# Fitting an antibody to XisI

The binding site on the bacterial protein XisI mixes acidic side chains with hydrophobic ones. A binder must cover the greasy surfaces while replacing the hydrogen bonds to water that buried carboxylates give up. Our binder is an antibody Fv. All structures and outcomes here are computed predictions, not laboratory measurements.

Target sequence: MEKIVTCYQTCIKRVLSAYQELNTEWSKVELIFDDEHRHYMAYRVGWFKHKRIHFCLVHIDICDDMVIIQANNTEDLIDENLITQGIPSDKICLGLLPPDVRKSVGWANQTG

Starting design: VH: QVQLQESGPGLVKPSQTLSLTCSFSGFSIAIGVFGAGWIRQPSGKGLEWLAYISYRDDKYYNPSLKSRLTISKDTSKNQVSLKITSVTAADTAVYFCARTKEGSYDYWGQGTLVTVSS VL: DIQMTQSTSSLSASVGDRVTITCRASQRISYYLAWYQQKPGKAVKLLIYYAMLLQSGVPSRFSGSGSGTDYTLTISSLQQEDFATYFCQQVRDFPWTFGQGTKLEIK

Predicted structure:
Amino acid sequence: MEKIVTCYQTCIKRVLSAYQELNTEWSKVELIFDDEHRHYMAYRVGWFKHKRIHFCLVHIDICDDMVIIQANNTEDLIDENLITQGIPSDKICLGLLPPDVRKSVGWANQTG
Amino acid sequence: QVQLQESGPGLVKPSQTLSLTCSFSGFSIAIGVFGAGWIRQPSGKGLEWLAYISYRDDKYYNPSLKSRLTISKDTSKNQVSLKITSVTAADTAVYFCARTKEGSYDYWGQGTLVTVSS
Amino acid sequence: DIQMTQSTSSLSASVGDRVTITCRASQRISYYLAWYQQKPGKAVKLLIYYAMLLQSGVPSRFSGSGSGTDYTLTISSLQQEDFATYFCQQVRDFPWTFGQGTKLEIK
């Protein structure tokens, strides 16, 4: 249980850290890693002239032994990126979908 | 307010190169994590996906047209462009640009008609 | 390439009708499907993304459903402004292919 969660934390941090290459002279990607409460976020923060830049790019939680994608404000398929890092598809849930249709990515693909 | 506007030549002669530009307003492609795509529609027909450029500058093309297409991005002008070489009458269509977000094209331009005629 | 099939090219209906438009993928696309509305002289509008999520500003009479390879767009009570052409698109794998379109016409 704890060793599996530590592996997922490492995989999530790798996926989110890839967004740091998107820093510009006016903004940066700030990573917010809370291992204690298992919240992981990437935000874009900065200023373009007098316009405030502040928004969430990706928000991922770990709840029990499941990885929950809570927000995705990118064009990327975050579940596919997590699978590529080694998280099993049956341990990933699209939290951005309504609860009544929400299942693990692996479960949905198995029943098709 | 997010807006996209296509700009093109209107009329192009066969064998020439068609150049299209998409201008974005209400957001910056230098700051956002958005891609852009080009889609066309011949008169009375469906939508044909042409090309896509990611926020990381990865480029993808319709395999049936791939040798003739070039997509590019100019972040300083907030623009995305498409070139189509060696045009024929089959390239006559309305051309749309669109922005990608979260697994969709969330905003589209109104389209620009390009006619290939001698 | 993933092919998207809208088997019905044209559909006639009356104001107030419940209308269902279908879309089939040649392989599984999970939830990675979008629905668009096209009217002459207007920009194409996104209606539904992730197969079932309503885009901001889209009336609640529109809904999406489906899984795997089979997807539907439903208009629960057709309004005058809903007569348009509807396209599905898969966004699972490149190229992000469109269905052929379904034109919804006044009966």
């Amino acid at each position: 249980m704890e060793k599996i969660v530590t592996c997922y934390q490492t995989c999530i941090k790798r996926v989110l850290s890839a967004y740091q290459e998107l820093n510009t002279e006016w903004s940066k990607v700030e990573l917010i890693f809370d291992d204690e409460h298992r919240h992981y976020m990437a935000y874009r923060v900065g200023w373009f002239k007098h316009k405030r830049i502040h928004f969430c790019l990706v928000h991922i939680d770990i709840c029990d032994d499941m990885v929950i994608i809570q927000a995705n404000n990118t064009e990327d398929l975050i579940d596919e990126n997590l699978i590529t890092q080694g998280i099993p598809s049956d341990k990933i849930c699209l939290g951005l979908l309504p609860p009544d249709v929400r299942k693990s990515v692996g479960w949905a693909n198995q029943t098709g | 307010q997010v807006q996209l506007q296509e700009s093109g030549p209107g009329l192009v002669k066969p064998s020439q190169t068609l150049s299209l530009t998409c201008s974005f307003s209400g957001f910056s492609i230098a700051i956002g994590v958005f891609g852009a795509g080009w889609i066309r529609q011949p008169s009375g027909k469906g939508l044909e996906w042409l090309a896509y450029i990611s926020y990381r500058d990865d480029k993808y093309y319709n395999p049936s047209l791939k040798s003739r297409l070039t997509i590019s991005k100019d972040t300083s002008k907030n623009q995305v462009s498409l070139k189509i070489t060696s045009v024929t009458a089959a390239d006559t269509a309305v051309y749309f640009c669109a922005r990608t977000k979260e697994g969709s094209y969330d905003y589209w331009g109104q389209g620009t008609l390009v006619t290939v005629s001698s | 390439d993933i092919q998207m099939t809208q088997s019905t090219s044209s559909l006639s209906a009356s104001v107030g009708d419940r209308v269902t438009i279908t879309c089939r993928a040649s392989q599984r696309i999970s939830y990675y499907l979008a629905w668009y509305q096209q009217k002459p002289g207007k920009a194409v509008k996104l209606l539904i993304y992730y197969a079932m999520l309503l885009q901001s500003g889209v009336p609640s009479r529109f809904s999406g459903s489906g899984s795997g390879t089979d997807y539907t767009l439903t208009i629960s009570s057709l309004q005058q402004e809903d007569f348009a052409t509807y396209f599905c698109q898969q966004v699972r794998d490149f190229p992000w292919t469109f269905g052929q379109g379904t034109k919804l016409e006044i009966k």

H: and L: mark the binder's heavy and light chains, each numbered sequentially; unprefixed residues belong to the target. Each mutant is built on and compared with the baseline, the best design so far.

## 1. H:G35D+H:S54M

Q: Is H:G35D+H:S54M likely to make the binder stickier?

A: No, it is predicted to be far less sticky. Both small original residues graze loop residue E75. The mutant has no reliable pose, but crowding or repulsion between carboxylates is plausible.

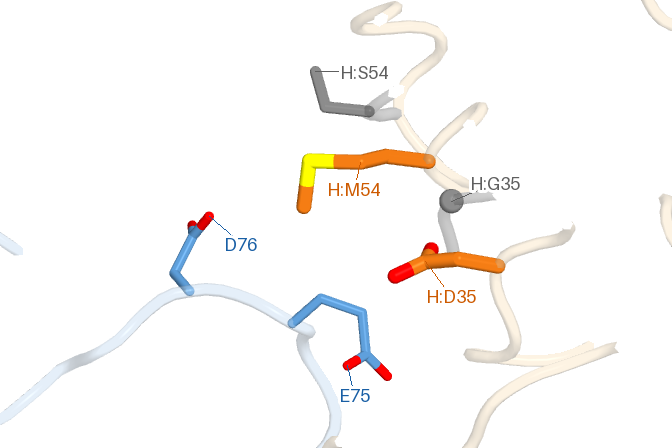
H:G35D+H:S54M with E75 and D76, showing old side chains in gray, new ones in orange and target residues in blue. In every panel, a dashed line is a polar contact in that particular model; the text counts only contacts that most of the models share.

## 2. H:R56I+L:S30E

Q: Verdict on H:R56I+L:S30E?

A: Predicted to be detrimental. H:R56 forms salt bridges with E21 and D76, which isoleucine cannot do, and L:S30 hydrogen-bonds to N109. With no trustworthy mutant structure, the lost charge pairing is only a suspect.

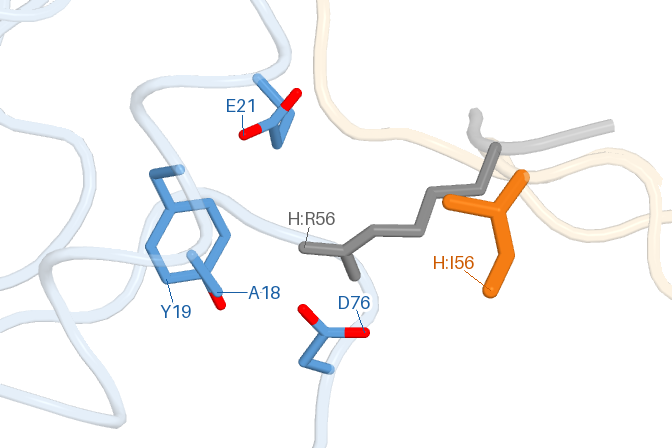
H:R56I with A18, Y19, E21 and D76.

## 3. H:Y55N+H:R56Y

Q: Does H:Y55N+H:R56Y bind more poorly, as my colleague thinks?

A: Yes, weaker binding is predicted. In CDR-H2, H:Y55 rests against L22, E75 and D76, hydrogen-bonding to both acids. The mutant's placement is uncertain; losing that ring, the neighboring positive charge or both may hurt.

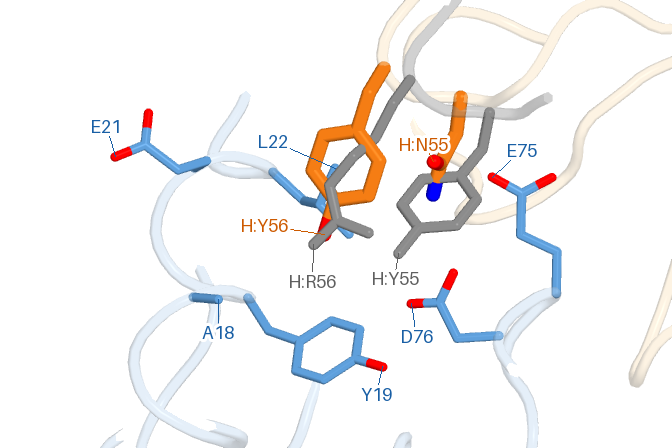
H:Y55N+H:R56Y with E21, L22, E75 and D76.

## 4. H:Y52I+L:R28T

Q: Is H:Y52I+L:R28T likely to make the binder stickier?

A: No, little change is predicted. H:Y52 hydrogen-bonds to E75 and L:R28 to the G112 backbone. Neither replacement keeps a consistent contact, so those bonds appear dispensable.

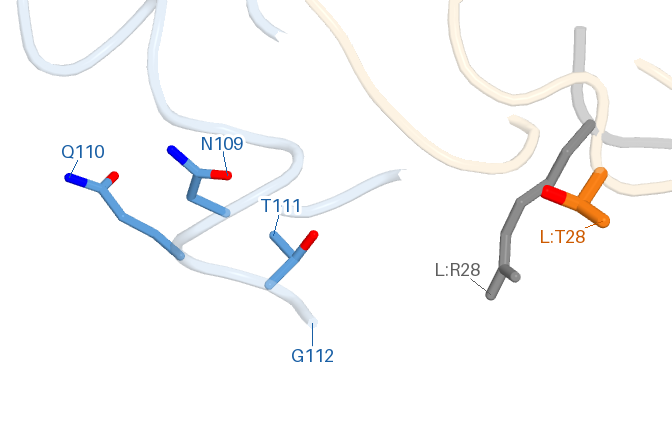
L:R28T with N109, Q110, T111 and G112.

## 5. H:Y55M+L:V91M

Q: Verdict on H:Y55M+L:V91M?

A: Neutral, by prediction. H:M55 loses the hydrogen bond to D76 but keeps its backbone bond to E75 and lies against Y19, perhaps a fair exchange. Position L:91 only brushes L77 either way.

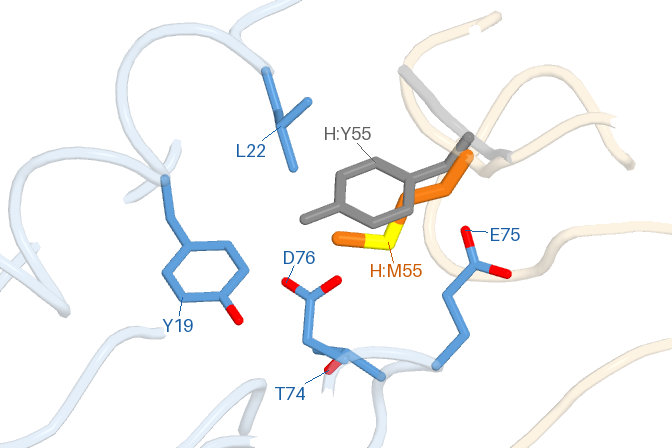
H:Y55M with Y19, L22, E75 and D76.

## 6. H:F34Y+L:Y50F

Q: My colleague expects H:F34Y+L:Y50F to weaken binding; do you agree?

A: Yes, that is the prediction. H:F34, marginally touching E75, gains a hydroxyl, while L:Y50, lying against L96, loses one. No dependable pose emerges to show which matters.

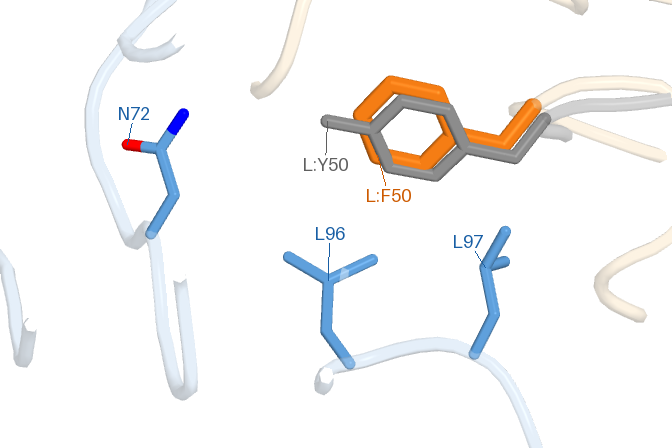
L:Y50F with N72, L96 and L97.

## 7. H:K101L+L:S30Q

Q: Should we expect a stickier binder from H:K101L+L:S30Q?

A: No, predicted binding is similar. H:L101 fits more closely against N73 and T74, and L:Q30 trades the N109 hydrogen bond for one to the V105 backbone. Losing the bond between H:T100 and E75 may offset any gain.

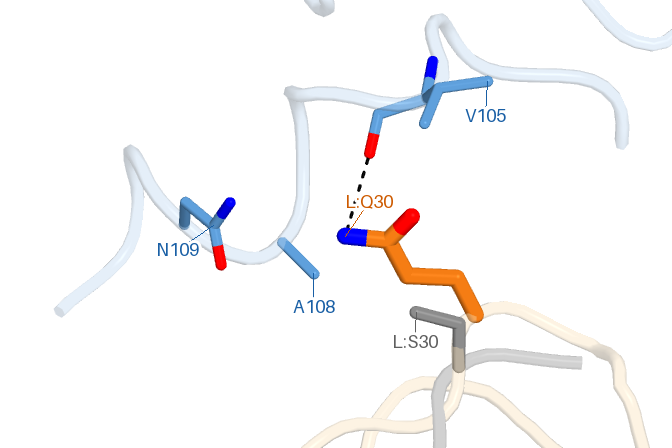
L:S30Q with V105, A108 and N109.

## 8. H:V33F+L:R28T

Q: Verdict on H:V33F+L:R28T?

A: Computed to be neutral. In CDR-H1, H:F33 keeps valine's contacts with L22, L57 and T74 and also reaches Y19 and R44, while L:T28 releases G112. The larger ring's reach brings no evident net benefit in this pairing.

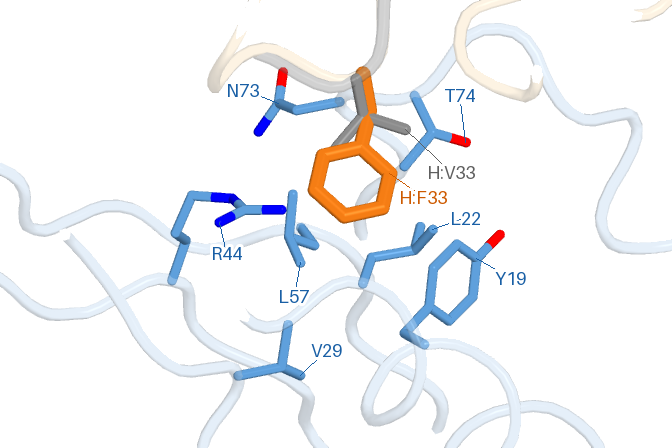
H:V33F with Y19, L22, R44, L57 and T74.

## 9. H:V33P+L:S30K

Q: Does H:V33P+L:S30K bind more poorly, as my colleague suspects?

A: No, modelled binding is comparable. H:P33 preserves valine's packing and adds a backbone hydrogen bond with E75. L:K30 leaves N109 for salt bridges with helix residues D79 and E80. These attractive contacts leave the flat result unexplained.

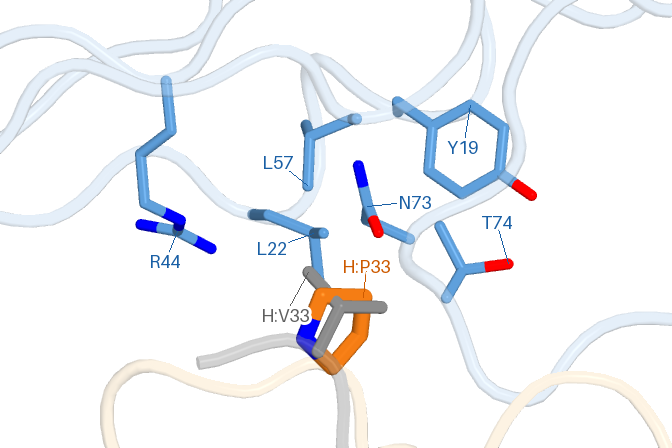
H:V33P with L22, L57 and T74.

## 10. H:E102R+L:S30K

Q: Is H:E102R+L:S30K likely to make the binder stickier?

A: Yes, it is predicted to be stickier and replaces the starting design as the baseline. In CDR-H3, H:E102 touches N72 and shares a backbone hydrogen bond with T74; arginine instead hydrogen-bonds to N73. L:K30 again pairs with D79 and E80, and L:Y50 gains a bond to the N72 backbone. Positive charge at these positions may suit the acidic site, though neither mutation is tested alone.

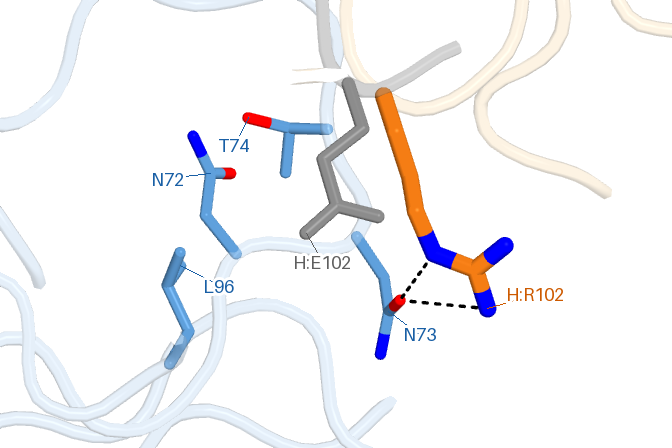
H:E102R with N72, N73, T74 and L96.

## 11. H:T100S+L:M52A

Q: Verdict on H:T100S+L:M52A?

A: Predicted to be neutral, so the baseline stands. Serine retains threonine's hydroxyl and its hydrogen bond to E75. In CDR-L2, alanine loses L97 but still meets V101, suggesting that methionine's length is unnecessary.

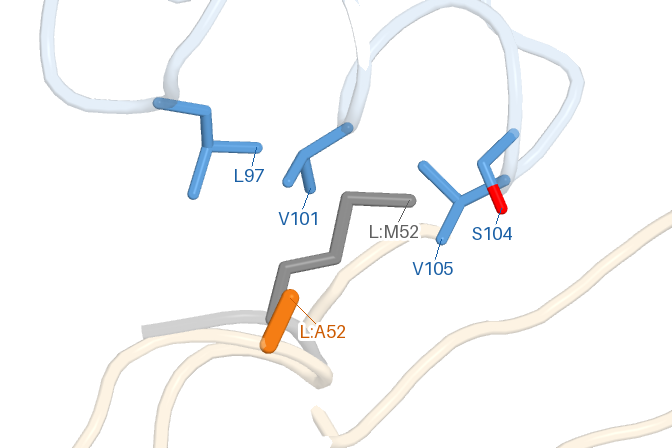
L:M52A with L97, V101, S104 and V105.

## 12. H:Y55K+L:Y31L

Q: My colleague expects H:Y55K+L:Y31L to weaken binding; do you agree?

A: Yes, the predicted loss is large. H:K55 replaces tyrosine's hydrogen bond to D76 with salt bridges to E75 and D76. However, L:Y31 covers L94 and V105, whereas leucine only skims V105. Lost aromatic packing or the cost of desolvating lysine could outweigh the new bridges.

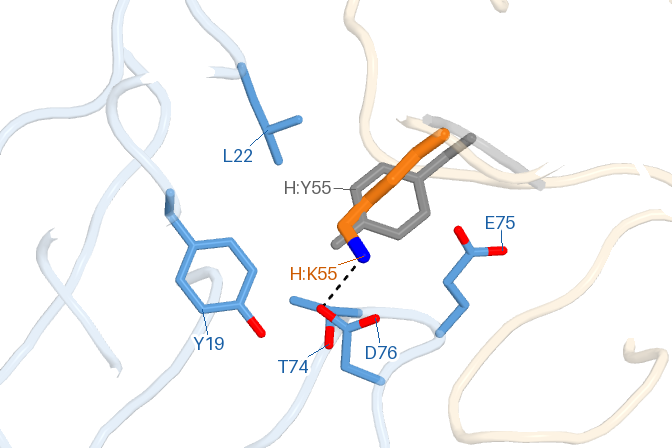
H:Y55K with Y19, L22, E75 and D76.

## 13. H:R56Y+L:Y50D

Q: Should we expect a stickier binder from H:R56Y+L:Y50D?

A: No, predicted binding is far weaker. H:Y56 meets L22 but offers D76 a hydrogen bond in place of a salt bridge. L:D50 loses tyrosine's hold on N72 and L96. Both positions also change in earlier losing mutants, suggesting that the originals matter without separating their effects.

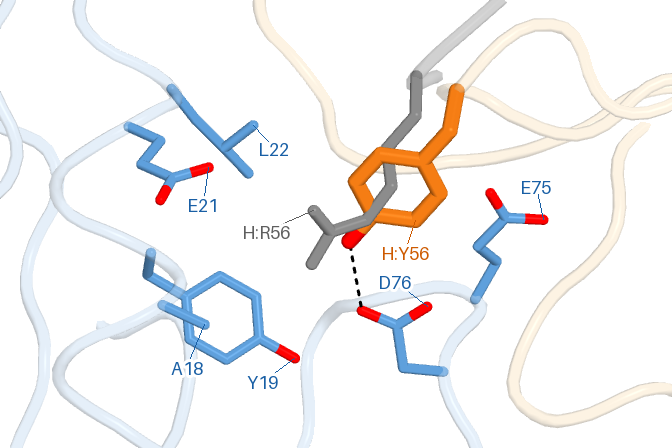
H:R56Y with E21, L22, E75 and D76.

## 14. H:G35N+L:M52I

Q: Verdict on H:G35N+L:M52I?

A: Detrimental, by prediction. H:G35 hydrogen-bonds to E75 through its backbone; asparagine also bonds to E75 and presses against it. L:I52 retains L97 and V101. Elsewhere, light-chain bonds to N72 and S104 disappear, so altered shapes may shift the fit.

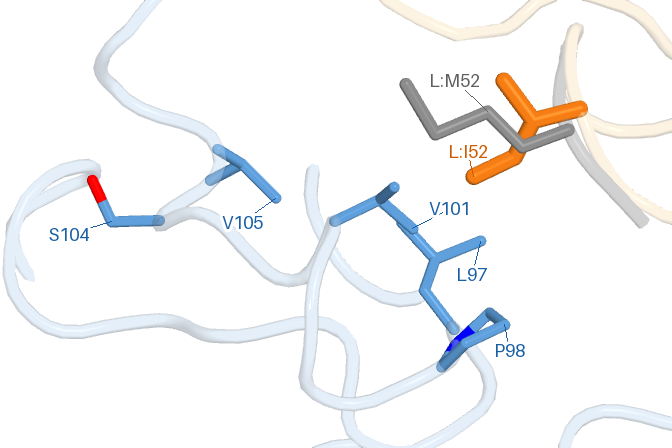
L:M52I with L97, P98 and V101.

## 15. H:T100S+H:G103R

Q: Does H:T100S+H:G103R bind more poorly, as my colleague thinks?

A: No, it is predicted to bind more strongly, and both mutations enter the baseline. Where H:G103 hardly reaches the target, arginine lies along E75 and L77 and hydrogen-bonds with E75. H:S100 keeps threonine's bond to E75. Since H:T100S also occurs in neutral mutant 11, arginine's fuller engagement of this loop is the likelier cause.

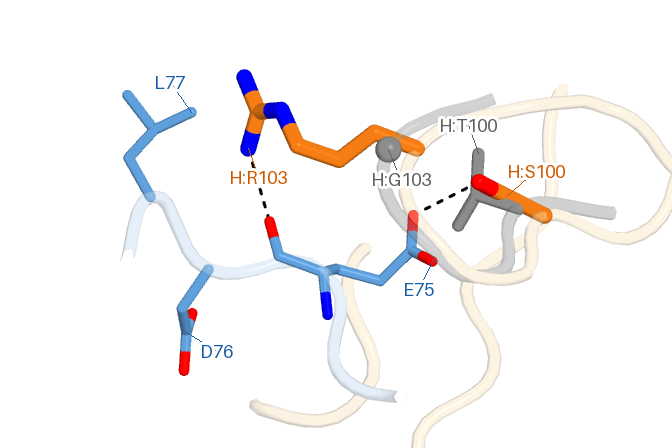
H:T100S+H:G103R with E75, D76 and L77.

## 16. H:I31Y+L:R92N

Q: Is H:I31Y+L:R92N likely to make the binder stickier?

A: No, computed binding is about the same, and the baseline stands. H:Y31 adds W26 to isoleucine's contacts with F48 and I53, while L:N92 surrenders the salt bridge to E80. The effects may cancel, or both may be small.

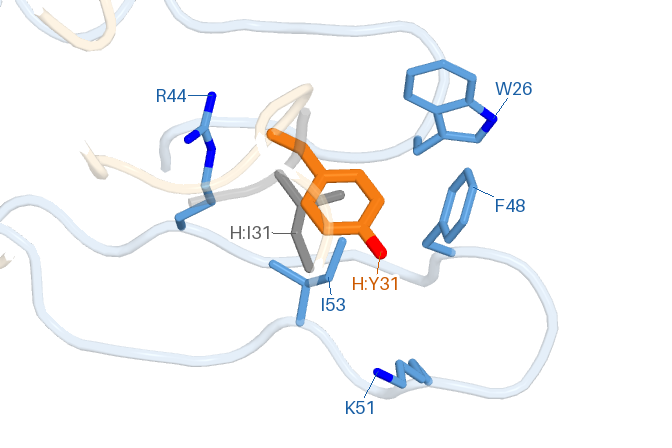
H:I31Y with W26, R44, F48 and I53.

## 17. H:Y55E+L:M52A

Q: Verdict on H:Y55E+L:M52A?

A: Predicted to be beneficial, and both mutations are kept. H:E55 retains L22 but loses tyrosine's contacts with E75 and D76; L:A52 retains V101 but loses L97 and V105. These losses do not explain the gain. Elsewhere, L:Y31 settles against D79 and L:Y50 adds a hydrogen bond to N72, so the light chain may sit better.

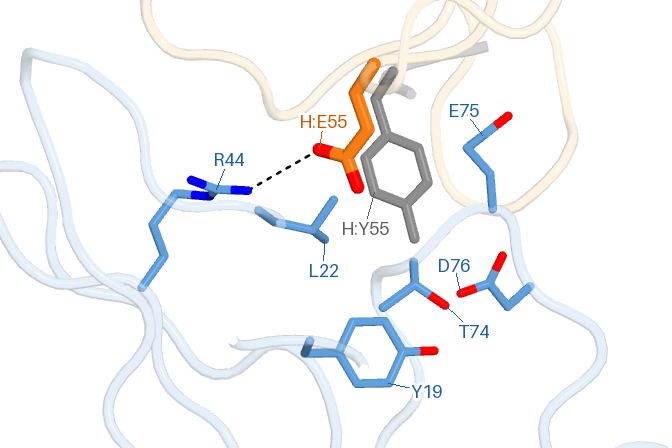
H:Y55E with L22, R44, E75 and D76.

## What XisI wants from a binder

Mutant 17 is the best design overall, predicted to bind far better than the start. It carries H:Y55E+H:T100S+H:E102R+H:G103R+L:S30K+L:M52A.

Final design: VH: QVQLQESGPGLVKPSQTLSLTCSFSGFSIAIGVFGAGWIRQPSGKGLEWLAYISERDDKYYNPSLKSRLTISKDTSKNQVSLKITSVTAADTAVYFCARSKRRSYDYWGQGTLVTVSS VL: DIQMTQSTSSLSASVGDRVTITCRASQRIKYYLAWYQQKPGKAVKLLIYYAALLQSGVPSRFSGSGSGTDYTLTISSLQQEDFATYFCQQVRDFPWTFGQGTKLEIK

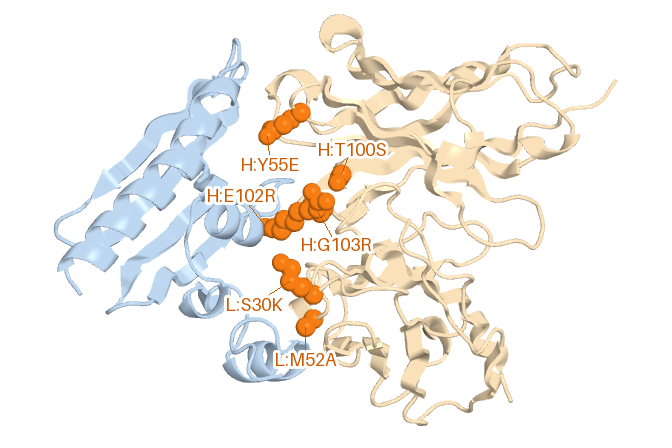
The final complex, with the target pale blue, the binder pale orange and side chains that differ from the start as orange spheres.

Because the mutations come in pairs, individual preferences remain inferences. The predictions favor hydrogen-bond donors around the target loop from N73 to L77: a small hydroxyl side chain at H:100 and arginines at H:102 and H:103. They also favor placing positive charge where H:R56 meets D76 and L:K30 meets D79 and E80. Light-chain tyrosines L:Y31, L:Y32 and L:Y50 cover L94, L77 and L96 respectively, while isoleucine or tyrosine at H:31 covers F48 and I53. Alanine suffices at L:52.

The predictions discourage enlarging H:G35 beside E75 or replacing H:R56, L:Y31 or L:Y50. Nor do they reward positive charge everywhere: at H:55, lysine forms salt bridges in a much poorer mutant, while the best design has glutamate resting against L22.